Tuning a minibinder against a bacterial DUF6883 protein

A phenylalanine on a loop was the most distinctive residue of the binding site, and side chains from two binder helices gathered around its ring. It belonged to the target, a bacterial DUF6883 domain-containing protein, which was paired with a 90-residue, four-helix minibinder. All structures and binding effects here were computed, and would need experiments to confirm them.

Target sequence: MKRLPHLESAVIDARKITDYLLSPVHPYGRAKAQFFNRFGFALSAWEVLQEALQRHAQGGKVVKVEKTAFGTKYVIEGPLPTPDGRDPTLCAVWFLAKDKRAPHFVTAYPIRER

Starting binder: QITPEEFAQQMKDLIEYVVSGLSEEIVKQMAEEFERFAARNPELTQEFADTLRREIRSARRFIKEYIKKNPGSAAVEVLKELDELLKIVQ

Modelled complex:
Amino acid sequence: MKRLPHLESAVIDARKITDYLLSPVHPYGRAKAQFFNRFGFALSAWEVLQEALQRHAQGGKVVKVEKTAFGTKYVIEGPLPTPDGRDPTLCAVWFLAKDKRAPHFVTAYPIRER
Amino acid sequence: QITPEEFAQQMKDLIEYVVSGLSEEIVKQMAEEFERFAARNPELTQEFADTLRREIRSARRFIKEYIKKNPGSAAVEVLKELDELLKIVQ
């Protein structure tokens, strides 16, 4: 069973949610916001997505570990708890910088792309 | 122990995360690791540095355009860190 190291110290910057994942204006985030909106997440309650992503990391499985000179990338796959209960499968990318003890959330994407 | 080519590719991959995720923390880590890598590889050429600078400038342009369309964005911190990285990657 592979888990995100230092999960209890994992960080999701609020700006990743408000200015990227749920932003209607971020060029790369706008499509992601549309995705999350379809499952019941809204910018006005952005903390709900923050909590859902934390739970996703706690319950999901590390499916990829990529060591780099800068730190280690972890890809976690699992169901995302959603307000509408459909709980789609999500991949989330986390980065643990070299010599640090707190992985930081980077991005997320749905599994539908094969 | 990685090659200059591998180091450059890993930097390029992280720049994609900076652009998509507005990650000034990753930019700071890139600067720290570049300094360490350069110290261990004194034979690195200016062409190697120039290749990395082009990638950083491309990300910088994207962030500047984003700030222009979204005044007051937290992306200003990413821009500041990209500017510092350009000074380090010479």

Candidate 1. The mutation was S to D at position 23, in the loop after the binder's first helix, where serine hydrogen-bonded to target K16. With aspartate in place, the target was predicted to be engaged better than by the starting design. D23 formed a salt bridge with target K16 and a hydrogen bond to target H104, packing against both. A negative charge probably suited this pair better than a neutral hydroxyl, and the mutation was kept.

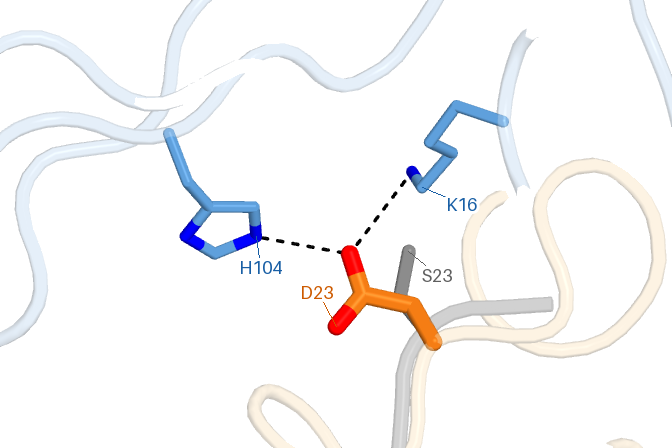
S to D at position 23 with target K16 and H104, showing the old side chain in gray, the new one in orange and target residues in blue. Each close-up shows one of several predicted models, with close polar atoms joined by dashes; the text goes by what most predictions agree on, which may be fewer bonds.

Candidate 2. M to F at position 11 changed a first-helix residue that rested against target F70. With this modification, predicted affinity held steady. F11 lay against the same ring, suggesting that either hydrophobic side chain could serve. M11 stayed.

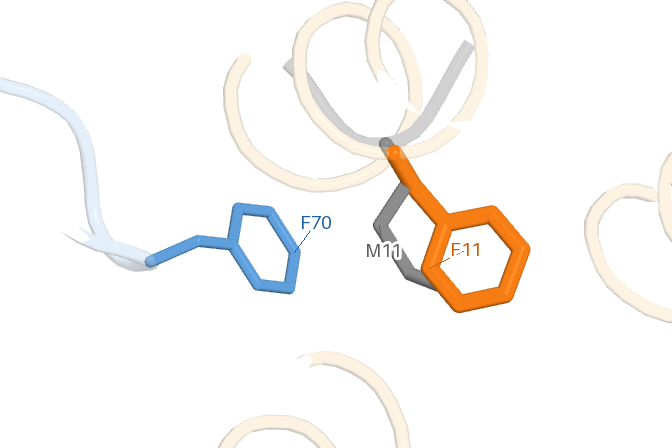
M to F at position 11, with target F70.

Candidate 3. E to L at position 25 replaced a second-helix glutamate that had no lasting contact with the target. Predicted binding strength was far higher than for the best design so far. L25 packed against target H104, and neighboring binder I26 gained contact with target F95. Trading an unpaired charge for a nonpolar side chain probably extended the hydrophobic interface. The mutation was carried forward.

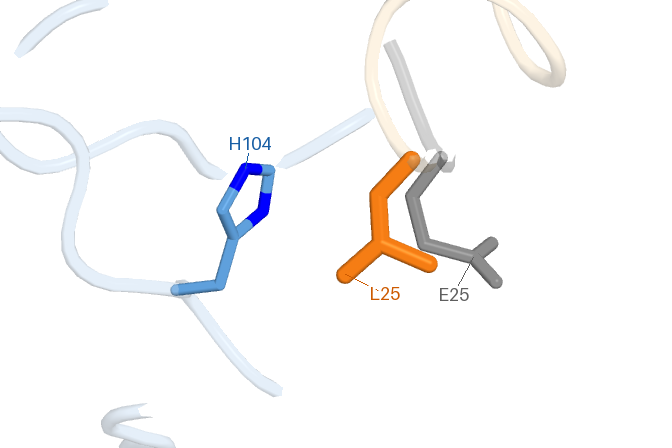
E to L at position 25, with target H104.

Candidate 4. M to F at position 30 altered a second-helix residue that also leaned on target F70. It was predicted to be strongly affinity-reducing and was dropped. F30 still touched target F70, and the loss of packing between binder D23 and target H104 explained little, since candidate 2 had lost that too. Perhaps a rigid ring fitted this spot less well than flexible methionine.

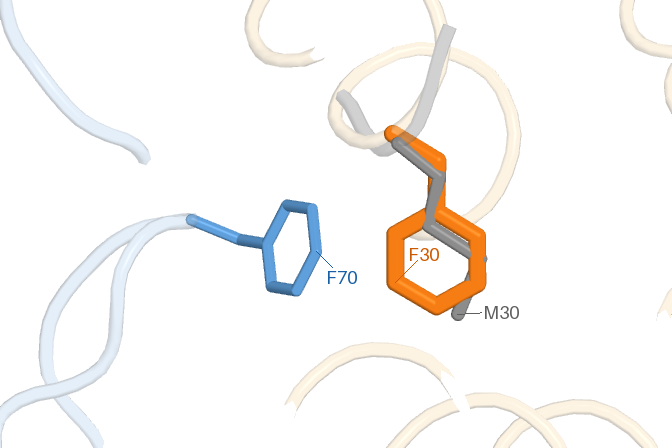
M to F at position 30, with target F70.

Candidate 5. L to F at position 22 came with E to D at position 77. The loop leucine had packed against target D19 and H26, while the fourth-helix glutamate only grazed target R15. What the pair did was boost predicted binding, and both were kept. F22 retained the same partners, and D77 formed a salt bridge with target R15. The ring may have packed better, or the shorter acid placed its charge better, but neither mutation was tested alone.

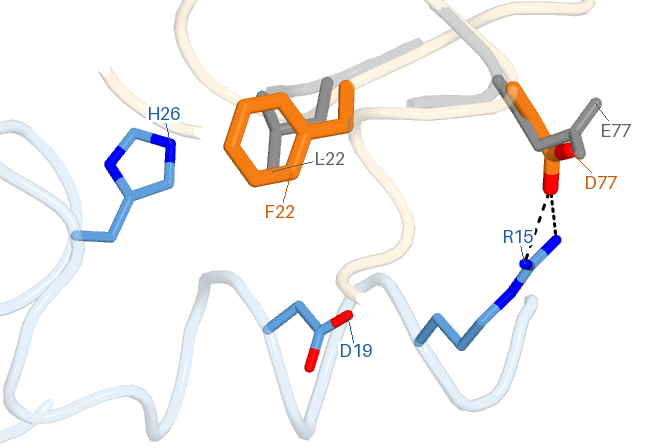
L to F at position 22 and E to D at position 77, with target R15, D19 and H26.

Candidate 6. I to K at position 26 changed the second-helix residue lying against target F95. The computed binding outlook was strongly negative, and I26 stayed. The binder could not be placed reliably, so there were no new contacts to read. A likely cause was the cost of pulling a charged group out of water and against an aromatic patch.

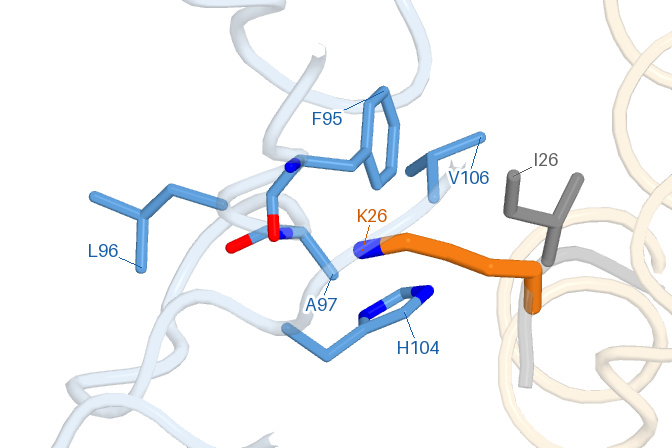
I to K at position 26, laid onto the earlier design's pose, with target F95, L96, A97, H104 and V106.

Candidate 7. M to R at position 11 returned to the first-helix methionine beside target F70. With arginine in place, the target was predicted to be engaged far worse than by the best design so far. No trustworthy bound arrangement emerged, and the mutation was discarded. Since methionine and phenylalanine had performed alike, this position seemed to need hydrophobic character more than a particular shape.

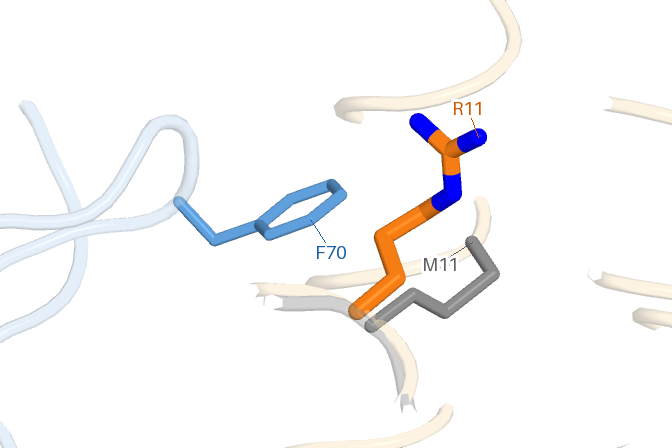
M to R at position 11, with target F70.

Candidate 8. Y to R at position 17 replaced a first-helix tyrosine that hydrogen-bonded to target K73 and packed against target K73, V106 and T107. Through this mutation, predicted affinity fell sharply, so Y17 was retained. How the variant sat on the target was uncertain. Arginine removed the ring and would have put a positive charge near a lysine, and either could have accounted for the loss.

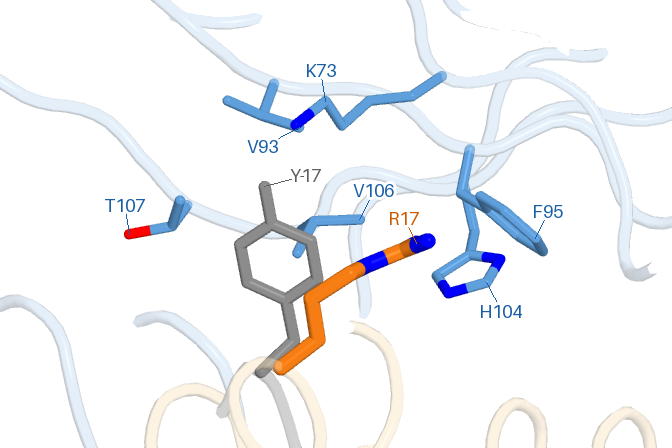
Y to R at position 17, laid onto the earlier design's pose, with target K73, V93, F95, H104, V106 and T107.

Candidate 9. I to L at position 26 was combined with Q to A at position 29, both in the second helix. Isoleucine had contacted target F95, and glutamine target F70 and A97. Modelled binding strength seemed level with the best design so far, and neither mutation was adopted. L26 reached target H104 as well as F95, while A29 only brushed the glutamine's former partners. A small gain may have offset a small loss, or neither mattered much.

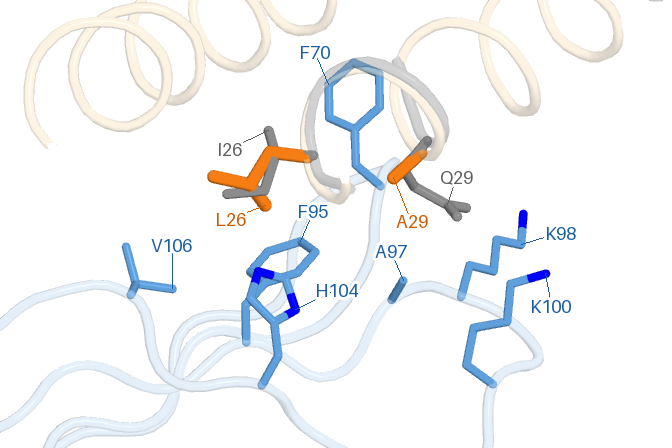
Q to A at position 29 and I to L at position 26, with target F70, F95, A97, K98, K100, H104 and V106.

Candidate 10. G to T at position 21 came with A to S at position 74. The glycine, ending the first helix, lightly touched target K16 and Y20. The fourth-helix alanine packed against target R15 and hydrogen-bonded through its backbone to target D19. The pair was computed to be strongly affinity-reducing and was set aside. T21 pressed against target K16, Y20 and V106, and S74 kept the alanine's partners. However, binder S20, F22 and Y66 lost their packing with target Y20, D19 and H26, respectively. Added bulk at position 21 may have unsettled its surroundings.

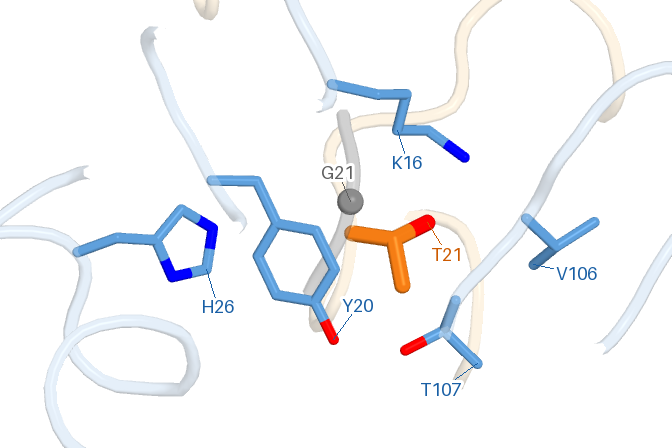
G to T at position 21, with target K16, Y20, H26, V106 and T107.

Candidate 11. A to S at position 74, next to target R15 and D19, was then tried alone. What it did, basically, was leave predicted binding as it was, so A74 stayed. Serine again packed against target R15 and hydrogen-bonded to D19. Its tolerance here pointed to threonine as the likely source of the previous loss.

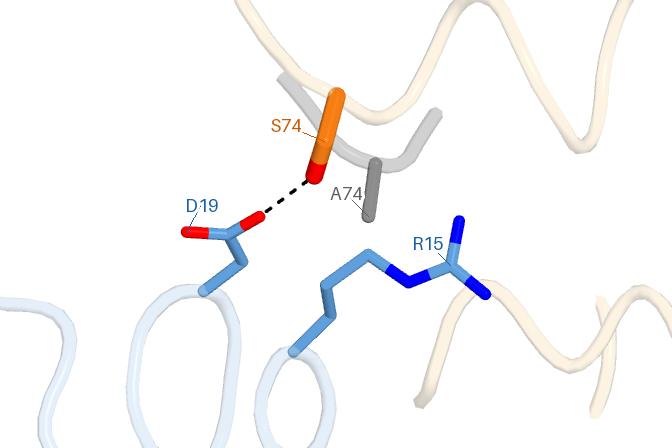
A to S at position 74, with target R15 and D19.

Candidate 12. L to F at position 14 enlarged a first-helix residue that contacted target F70 and F95. The predicted binding outlook was neutral, and L14 remained. F14 additionally reached target T68 and K73, while binder Q10 lost its packing against target F70. There seemed to be room for a ring, but touching more residues brought no clear benefit.

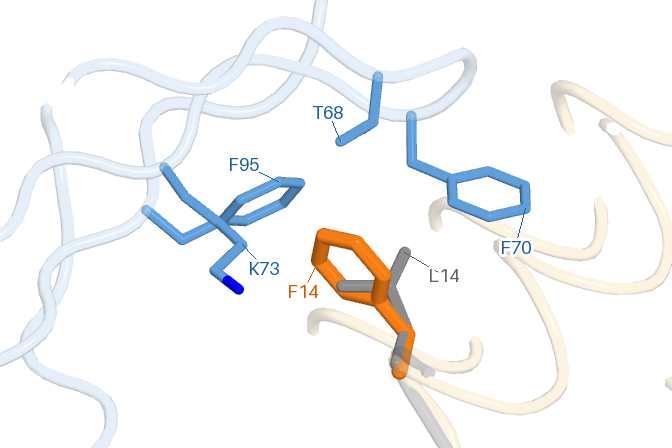
L to F at position 14, with target T68, F70, K73 and F95.

Candidate 13. G to T at position 21 was paired with M to L at position 30. Glycine had skimmed target K16 and Y20, and methionine had rested on target F70. With both mutations in place, the target was predicted to be engaged worse than by the best design so far, and neither was kept. L30 preserved the methionine's contact, while T21 hydrogen-bonded to target K16 and packed against Y20. The same surrounding contacts vanished as in candidate 10, again suggesting crowding by threonine, though leucine's share could not be separated.

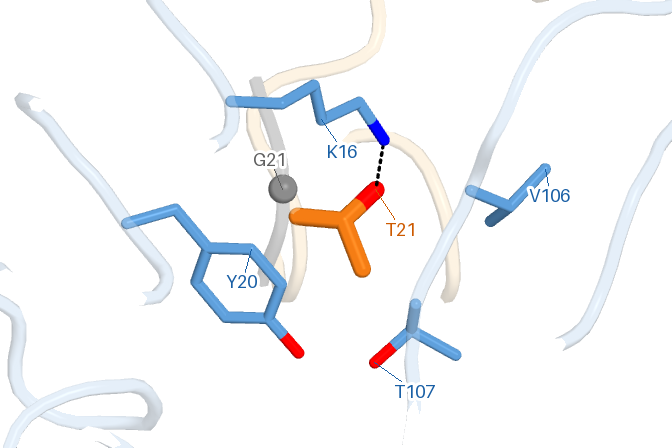
G to T at position 21, with target K16, Y20, V106 and T107.

Candidate 14. L to R at position 25 replaced the leucine lying against target H104. Modified this way, the binder fell steeply in predicted affinity, and L25 stayed. R25 formed a salt bridge with target D13 and both packed against and hydrogen-bonded to target H104, but it sat near the positive target R15. Binder D23 also lost its hold on target H104, and binder I26 its contact with target F95. Repulsion and displaced neighbors probably outweighed the new bonds. Leucine had now outperformed side chains of both charges.

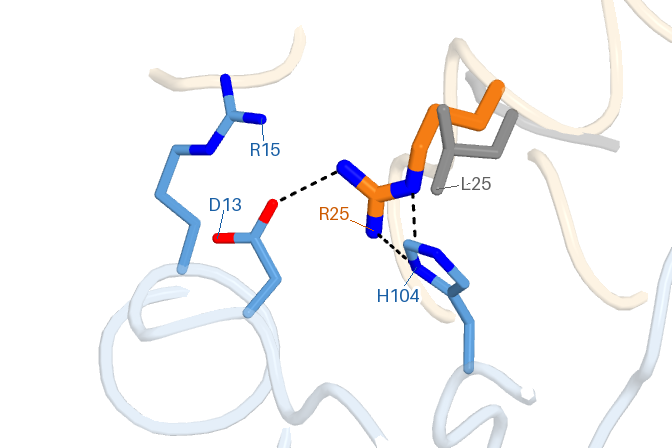
L to R at position 25, with target D13, R15 and H104.

Candidate 15. I to L at position 26 came with E to K at position 32, both in the second helix. Isoleucine had touched target F95, and glutamate had formed a salt bridge with target K100. Expected binding strength was about equal to that of the best design so far, which stood unchanged. L26 again met target F95 and H104, K32 scarcely reached target D99, and binder Q29 gained a hydrogen bond to that aspartate. The lost salt bridge appeared dispensable, unless the new contacts compensated for it.

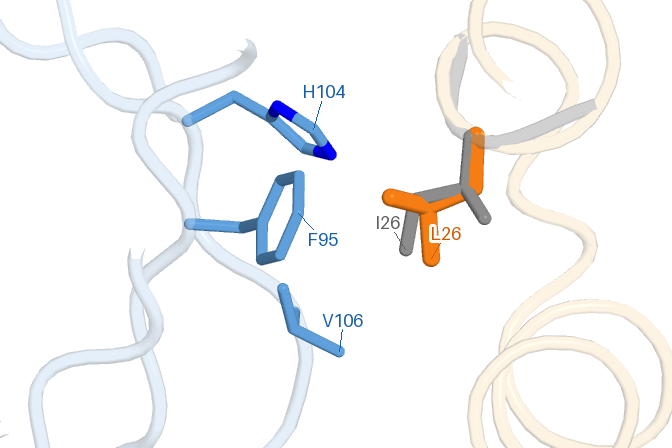
I to L at position 26, with target F95, H104 and V106.

Candidate 16. Q to N at position 29 shortened the side chain that lay against target F70 and A97. The prediction marked it as affinity-reducing, and Q29 was retained. N29 kept both partners and added a hydrogen bond to the backbone of target F70, but binder I26 lost contact with target F95. Alanine had been tolerated here alongside L26, so length alone was an unlikely explanation. The shorter amide may have drawn the helix into a poorer position.

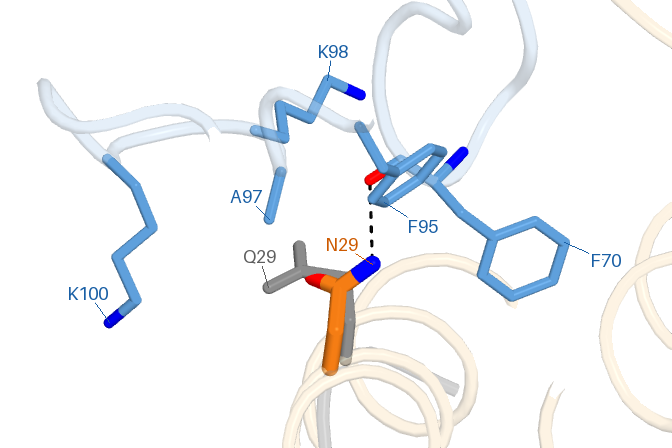
Q to N at position 29, with target F70, F95, A97, K98 and K100.

Candidate 17. L to V at position 14 was combined with G to A at position 21, both in the first helix. Leucine had packed against target F70 and F95, and glycine had grazed target K16 and Y20. What the pair did was greatly reduce predicted binding, and it was rejected. V14 kept the leucine's partners and A21 faintly touched target H104, but the binder shifted. Its F7 left target A69 and F70, and its Q10 traded a hydrogen bond to the backbone of target A69 for one to target E66. The smaller valine, the added methyl at position 21, or both could have been responsible.

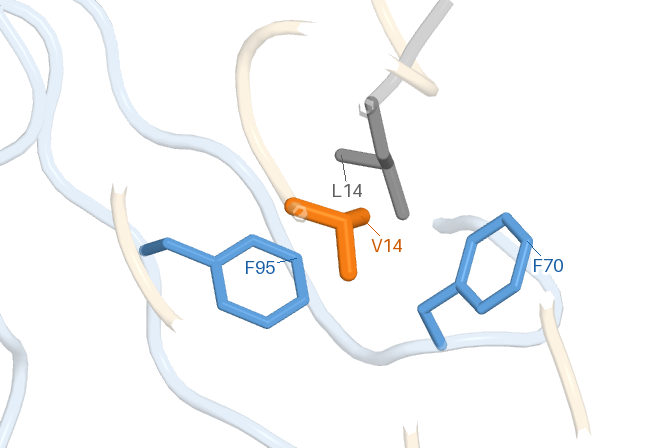
L to V at position 14, with target F70 and F95.

The best design overall was candidate 5, which was predicted to bind far better than the start, with a confidently modelled interface. It carried L to F at position 22, S to D at position 23, E to L at position 25 and E to D at position 77.

Final binder: QITPEEFAQQMKDLIEYVVSGFDELIVKQMAEEFERFAARNPELTQEFADTLRREIRSARRFIKEYIKKNPGSAAVDVLKELDELLKIVQ

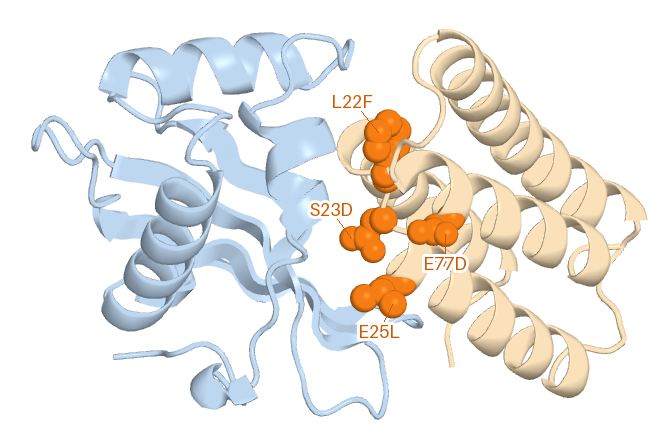
The whole final complex, with the target in pale blue, the binder in pale orange and the side chains that differ from the start as orange spheres.

The predictions favored a binder that covered target F70, F95 and H104 with hydrophobic side chains. On the binder, that meant methionine or phenylalanine at 11, leucine or phenylalanine at 14, leucine at 25, isoleucine or probably leucine at 26, and methionine at 30. Around this patch, they favored tyrosine at 17 against target K73 and aspartate at 23 beside target K16 and H104. Phenylalanine at 22 and aspartate at 77 were favored as a pair, facing target D19, H26 and R15.

They disfavored positive charges at binder positions 11, 17, 25 and 26, phenylalanine at 30 and asparagine at 29. Glycine looked safest at 21, although it was only ever replaced alongside another mutation. New hydrogen bonds and salt bridges tended not to improve predicted binding when they cost the binder its neighboring hydrophobic contacts.